Mutating a helical minibinder against an ArsR family regulator

The target is an ArsR family transcriptional regulator from Spirochaetota, or possibly one domain of it. The site is mostly helical, with an exposed tryptophan and leucine among charged and polar side chains, and a few loop residues at its edge.

Target sequence: MITFKYGEALVWAVRDPERSRIIRLLAERRAHVSDIEQELGIPAHRVVSHLELLASVNLVEHTVTADTYPEYTVSRSMRPLINNYLAIGTQQTGENYPRARS

Starting binder, 89 residues: NPESDFKFLKSLADDMEFLLKPAKELSKELPGDKEILKEVKNLEKEAKKVIKKVRKSPEYDEELEKEALKVTKKVIKLFRKIKKKVKNQ

Predicted structure:
Amino acid sequence: MITFKYGEALVWAVRDPERSRIIRLLAERRAHVSDIEQELGIPAHRVVSHLELLASVNLVEHTVTADTYPEYTVSRSMRPLINNYLAIGTQQTGENYPRARS
Amino acid sequence: NPESDFKFLKSLADDMEFLLKPAKELSKELPGDKEILKEVKNLEKEAKKVIKKVRKSPEYDEELEKEALKVTKKVIKLFRKIKKKVKNQ
Repeated sequence: MITFKYGEALVWAVRDPERSRIIRLLAERRAHVSDIEQELGIPAHRVVSHLELLASVNLVEHTVTADTYPEYTVSRSMRPLINNYLAIGTQQTGENYPRARS
Repeated sequence: NPESDFKFLKSLADDMEFLLKPAKELSKELPGDKEILKEVKNLEKEAKKVIKKVRKSPEYDEELEKEALKVTKKVIKLFRKIKKKVKNQ
């Protein structure tokens, strides 16, 4: 149930282009909200909203070190699913959709 | 830009609706927790009102976005709370 549910979450989450760009960035490296805002041109309040949503369905996670702001990355447990999605996205687009698990 | 602002506003309605489904389903694993079950019902009512407003809006409305963001955060927090309570059972 959890794996099936989170596969549906990924398909739904990446329908939003801003979230798709955020996931792609966080699959490549860790980042703060300000890094995401600066690099992607998405206002910070929207970045925070996207990250809270993505975290709620276990697509991203964050770490906090002493005296620092949270640093986000794609969830370790979901990384194989996310990497498969990203690999499909680097092929010819337009006719290929990420597949949801059934 | 105004187009991306409007799209974000519309996506908040979809986000609330999407998260409420698993939250409500998971809350059924806490049948003795009357406070959580009431919280889910009340938040579902609140969210449905906001979702309807967002979906009817013909253009970006900053005050509506603030309202929708507030309710979206409540839905996210409630889902997290339910998951934690189920895990601790």

All structures and binding changes here are computed predictions, not laboratory measurements.

The binder uses helices 1 and 3. On helix 1, S4 and D5 engage target R46, and F8 lies against target R46, S49 and H50. Binder D15 forms a salt bridge with target R19 beside W12 and L53, while binder F18 covers target A9 and W12, and binder L19 meets target L53. On helix 3, E65 hydrogen-bonds to target H45, I76 rests on target E52 and L53, and F79 and K83 reach target S56. Each step mutates the best binder so far, called the reference.

1. L69->V lowers predicted affinity. On helix 3, the leucine only grazes target H45 and S49, whereas the valine settles against target L53 in a shifted pose. New contacts form, but binder S4 and E65 lose their hydrogen bonds. The leucine may help set how the helices sit, and it stays.

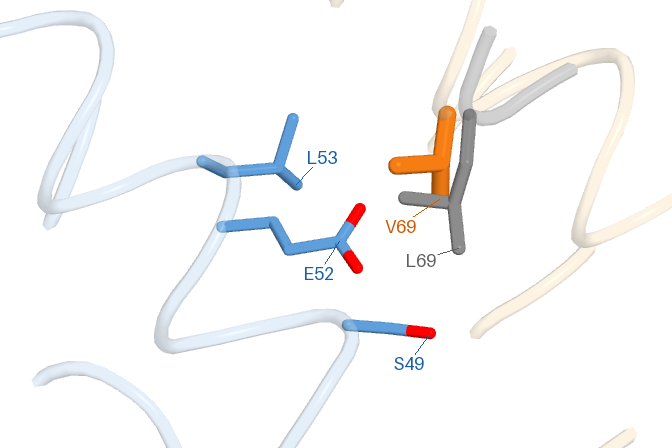
L69->V near target S49, E52 and L53, with the old binder laid onto the new pose, the old side chain gray, the new one orange and target residues blue. In every panel, a dashed line is a polar contact in that particular model; a bond that most other predictions lack is treated as absent in the text.

2. With A13->V/F79->Y, modelled target engagement is greatly reduced relative to the reference. Position 13 on helix 1 has no steady contact either way. Position 79 leaves target S56 for target E8, the pose moves, and binder I76 comes off target E52. The two mutations cannot be judged separately, and both are dropped.

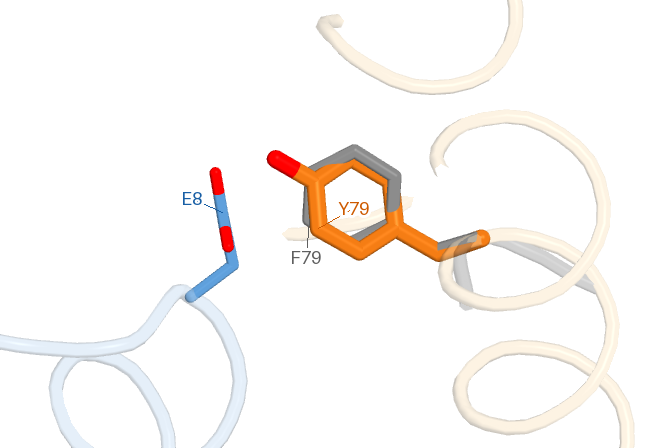
F79->Y near target E8, with the old binder laid onto the new pose.

3. When F6->Y/P22->G is applied, binding is predicted to strengthen. Position 6 makes no steady contact before or after, and G22 merely brushes target T3 and F4, so the contacts explain little. Removing a proline might relax helix 1, but neither mutation is tested alone. The pair becomes part of the reference.

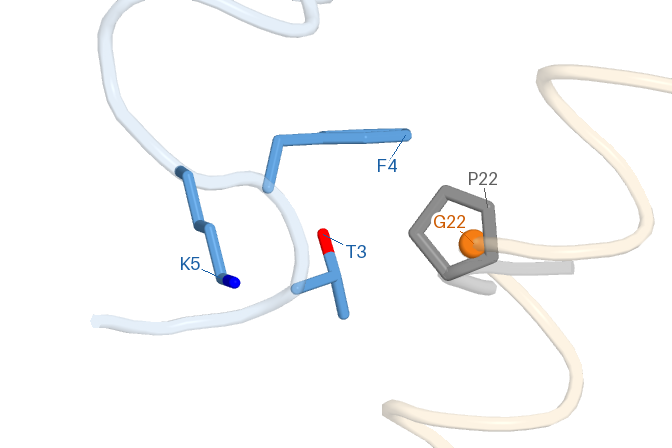
P22->G near target T3, F4 and K5.

4. I82->V likely leaves complex formation about the same in the model. Neither side chain at this helix 3 position holds a target contact. The hydrogen bond from binder E65 to target H45 disappears, which suggests it is dispensable. The reference keeps I82.

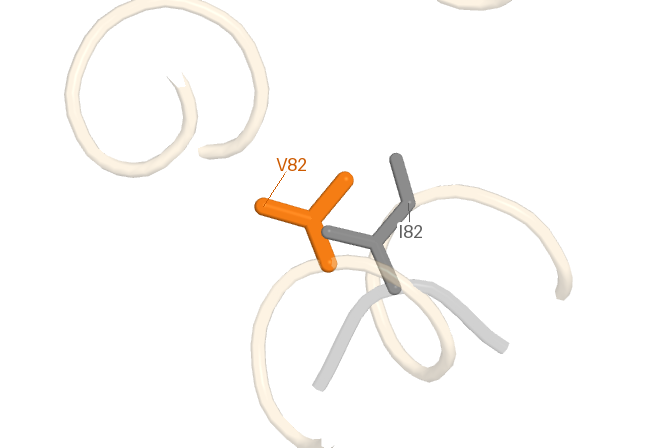
I82->V, with no target residue close enough to draw.

5. The predicted effect of L19->Y/L69->Y on affinity is severely detrimental. Before, L19 touches target L53 and L69 skims target H45 and S49; afterwards, the binder cannot be placed reliably. Two bulky rings may crowd the interface, though either could be responsible. Both leucines stay.

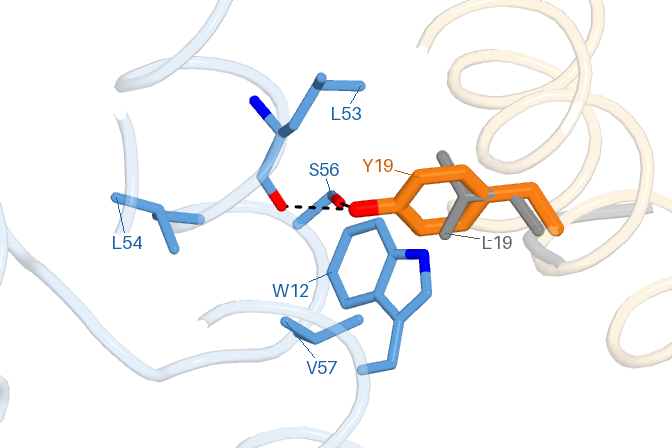
L19->Y among target W12, L53, L54, S56 and V57.

6. K7->R raises predicted affinity. The lysine on helix 1 has no steady partner, but the arginine lies against target P17, and binder F79 picks up target T3. The flat guanidinium group plausibly gives the proline ring a broader surface while keeping the same charge. R7 joins the reference.

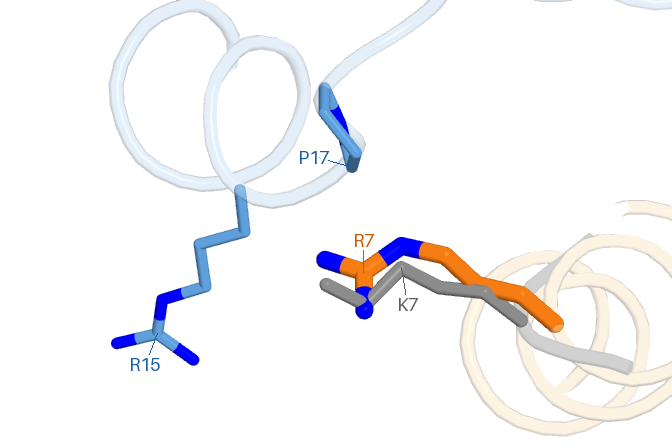
K7->R near target R15 and P17.

7. With E35->K, computed engagement is comparable to the reference. This helix 2 position makes no lasting target contact with either charge, which probably explains the indifference. The mutation is not kept.

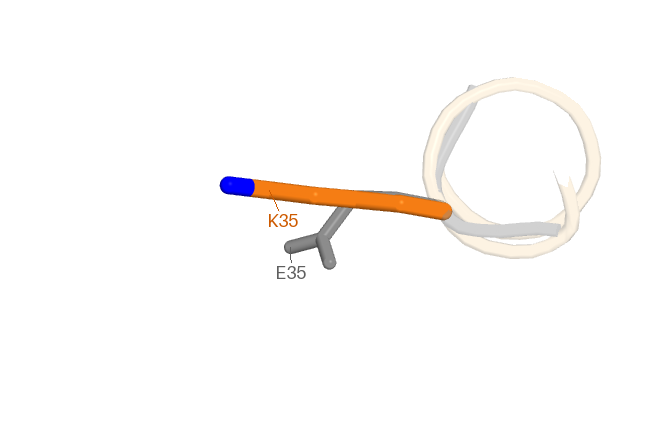
E35->K, with no target residue close enough to draw.

8. When F8->E is applied, binding is expected to weaken. The phenylalanine spans target R46, S49 and H50. The glutamate keeps R46 and touches target E18, but brings its negative charge close to both target D16 and E18. Repulsion and lost ring packing probably both contribute, and binder S4 also loses its hydrogen bond. F8 stays.

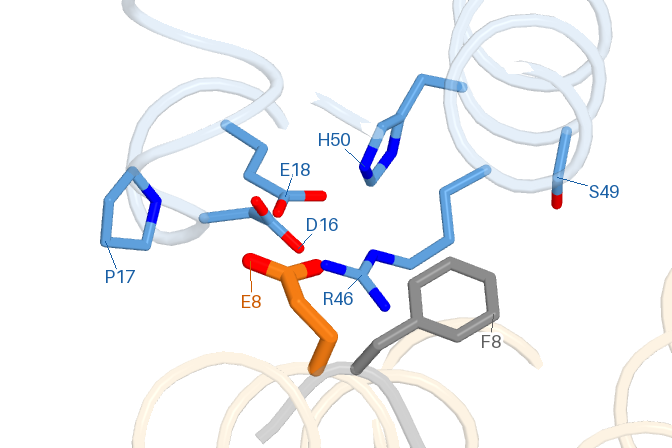
F8->E among target D16, P17, E18, R46, S49 and H50.

9. R7->E is predicted to disfavor complex formation. The glutamate gives up the contact with target P17, and binder F18 loses target A9. Since lysine also fails to hold the proline, arginine's advantage seems to involve its shape as well as any effect of charge. R7 is retained.

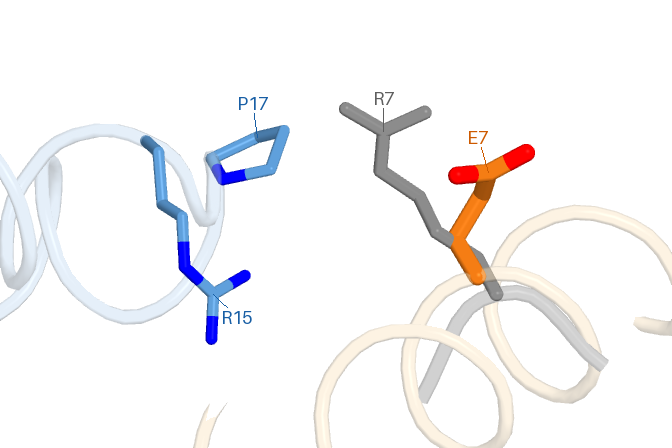
R7->E near target R15 and P17.

10. The computed effect of E65->V on affinity is strongly detrimental. The hydrogen bond to target H45 gives way to a glancing contact with target S49. The pose shifts, and binder S4, R7 and S11 lose target R46, P17 and D16, respectively. Step 4 loses the H45 bond at no clear cost, so valine's short, branched shape, a poor fit for helices, is the likelier cause. E65 stays.

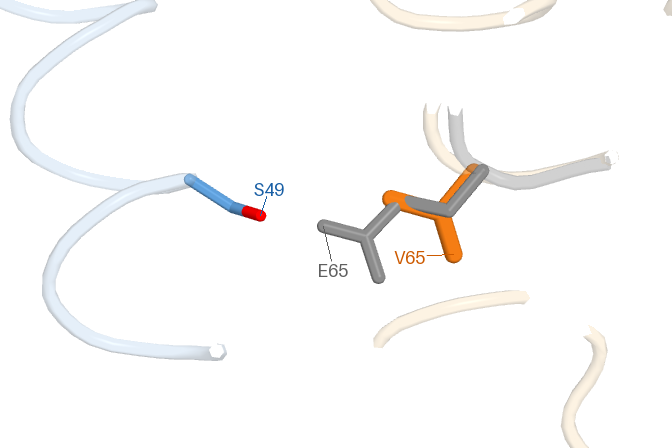
E65->V near target S49, with the old binder laid onto the new pose.

11. L43->V/E59->K keeps predicted affinity roughly unchanged. Position 43 is on helix 2 and position 59 is in a loop, and neither engages the target before or after. Neither mutation is carried forward.

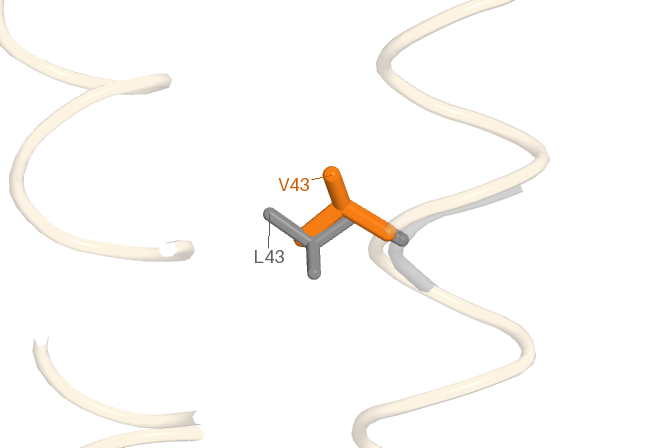
L43->V, with no target residue close enough to draw.

12. With F18->L, modelled engagement falls far below the reference. The ring by now touches target F4, E8, A9 and W12, whereas leucine reaches only target I2 and W12. Hydrophobicity alone seems insufficient here, and the patch probably needs the breadth of an aromatic ring. F18 stays.

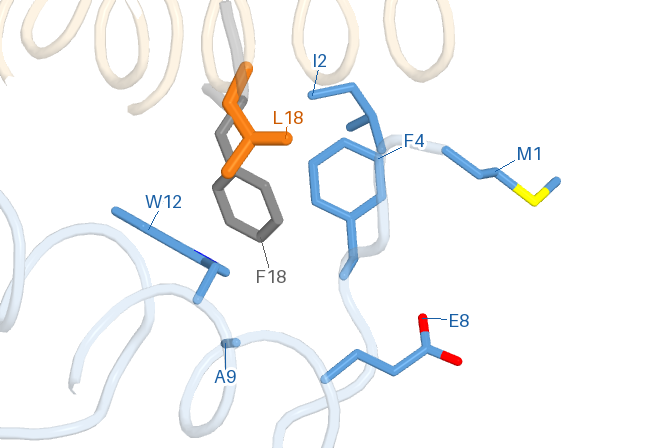
F18->L among target M1, I2, F4, E8, A9 and W12.

13. When D15->M is applied, binding is predicted to weaken sharply. The aspartate hydrogen-bonds to target W12, pairs with target R19 and lies against W12 and L53. Methionine keeps only the L53 contact. A long nonpolar side chain may fit badly beside the arginine and the indole nitrogen. D15 is retained.

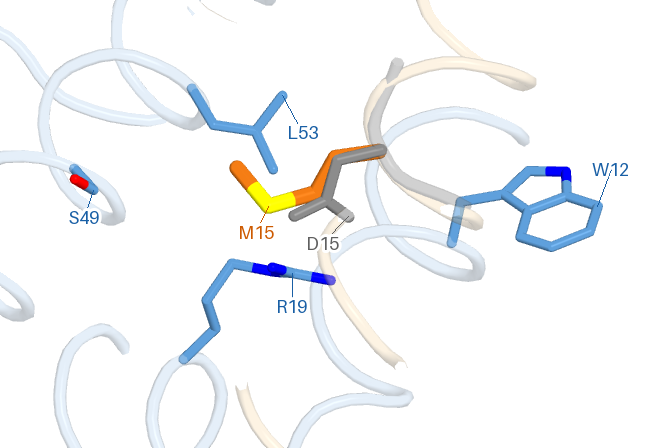
D15->M among target W12, R19, S49 and L53.

14. I76->V is expected to leave complex formation essentially unaffected. The isoleucine rests on target E52 and L53, while the smaller valine only skims these and target S56. Close packing here apparently adds little. The reference keeps I76.

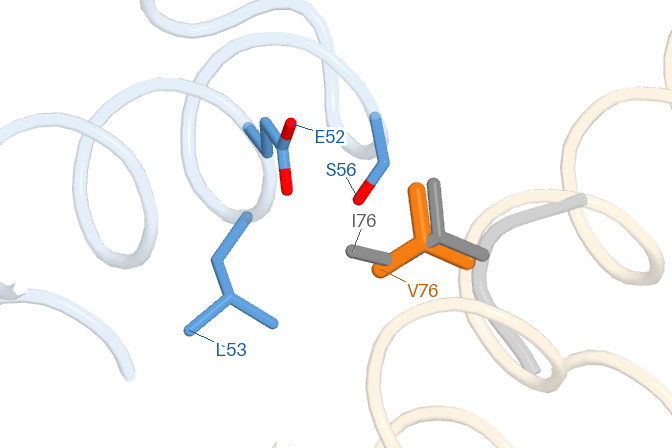
I76->V near target E52, L53 and S56.

15. For K21->R, no appreciable effect on affinity is expected. Both side chains reach from helix 1 just far enough to brush target E8, and neither forms a steady salt bridge despite the opposite charges. K21 stays.

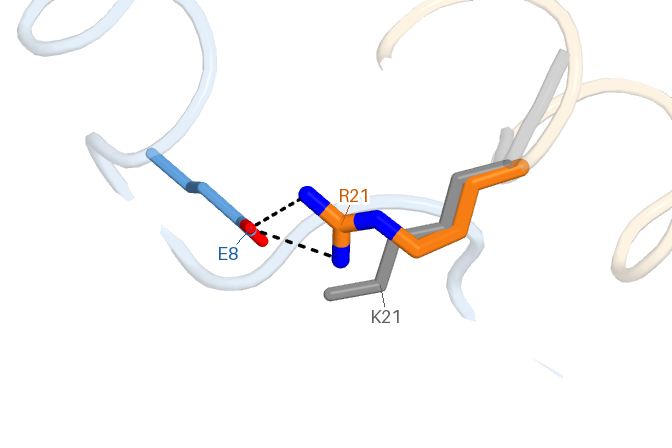
K21->R near target E8.

16. With E65->Y in place, the binder appears to match the reference in predicted binding. The tyrosine lacks the hydrogen bond but stays lightly against target H45 and R46. Elsewhere, binder I76 gains target S56 and binder L19 loses target L53. This supports the idea that step 10 reflects valine itself more than a need for glutamate. The reference is unchanged.

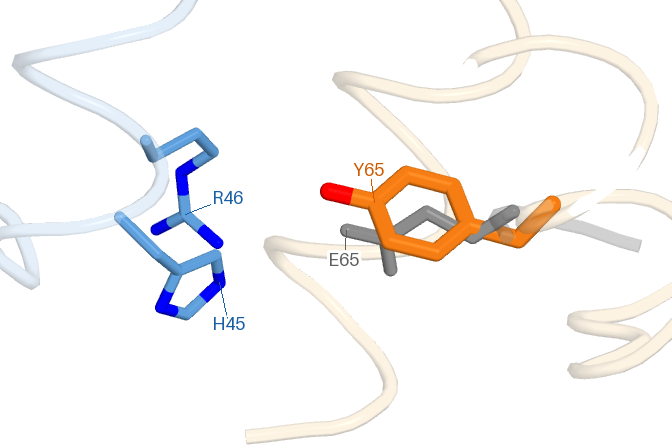
E65->Y near target H45 and R46.

17. L19->A greatly lowers predicted affinity. Alanine no longer reaches target L53, binder D15 loses its hydrogen bond to target W12, and binder F18 loses target E8 and A9. Since step 16 tolerates losing the L53 contact, the leucine's bulk probably matters more for seating its neighbours. L19 stays.

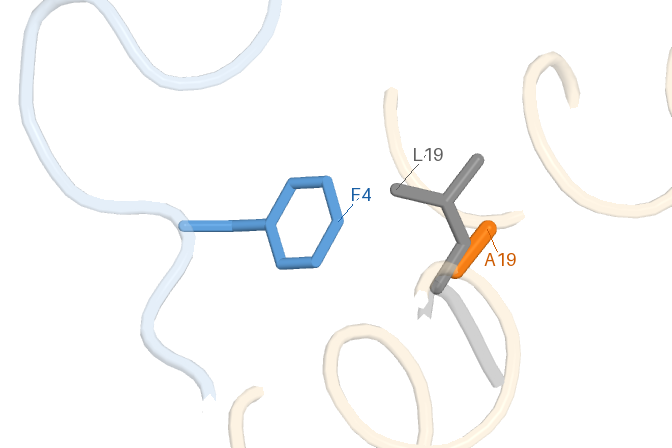
L19->A near target F4, with the old binder laid onto the new pose.

18. With D15->S, computed engagement is comparable to the reference. Serine keeps target L53 but loses target W12 and R19, while binder S11 gains a hydrogen bond to R19 that may compensate. The salt bridge therefore looks replaceable, and methionine's penalty more likely comes from its size or nonpolar character. The reference keeps D15.

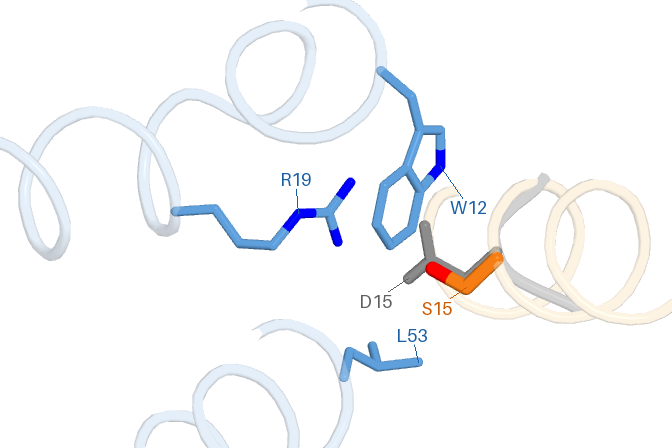
D15->S near target W12, R19 and L53.

The best design is the one from step 6, carrying F6->Y/K7->R/P22->G. It is predicted to bind far better than the starting binder, and its interface is modelled with confidence.

Final binder: NPESDYRFLKSLADDMEFLLKGAKELSKELPGDKEILKEVKNLEKEAKKVIKKVRKSPEYDEELEKEALKVTKKVIKLFRKIKKKVKNQ

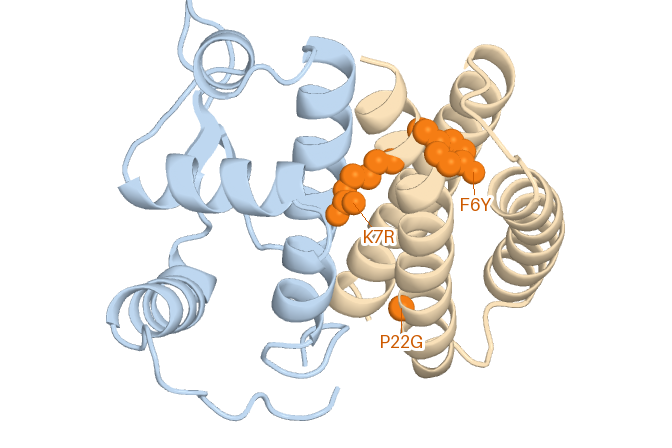
The final complex, with the target pale blue, the binder pale orange and the side chains of F6->Y/K7->R/P22->G as orange spheres.

The predictions favor a binder whose helix 1 carries most of the interface. They favor an aromatic ring at position 18 over target F4, E8, A9 and W12, and another at position 8 against target R46, S49 and H50. Leucine suits position 19 beside target L53, arginine suits position 7 against target P17, and a small polar residue, aspartate or serine, suits position 15 near target R19. Binder Y6 and G22 are supported only as a pair. On helix 3, leucine is preferred to valine at 69, position 65 accepts glutamate or tyrosine near target H45, and position 76 accepts isoleucine or valine.

The predictions disfavor glutamate at binder positions 7 and 8, methionine at 15, smaller side chains at 18 and 19, and valine at 65, along with the pairs L19->Y/L69->Y and A13->V/F79->Y. The mutations away from the interface at 35, 43, 59 and 82 make little predicted difference.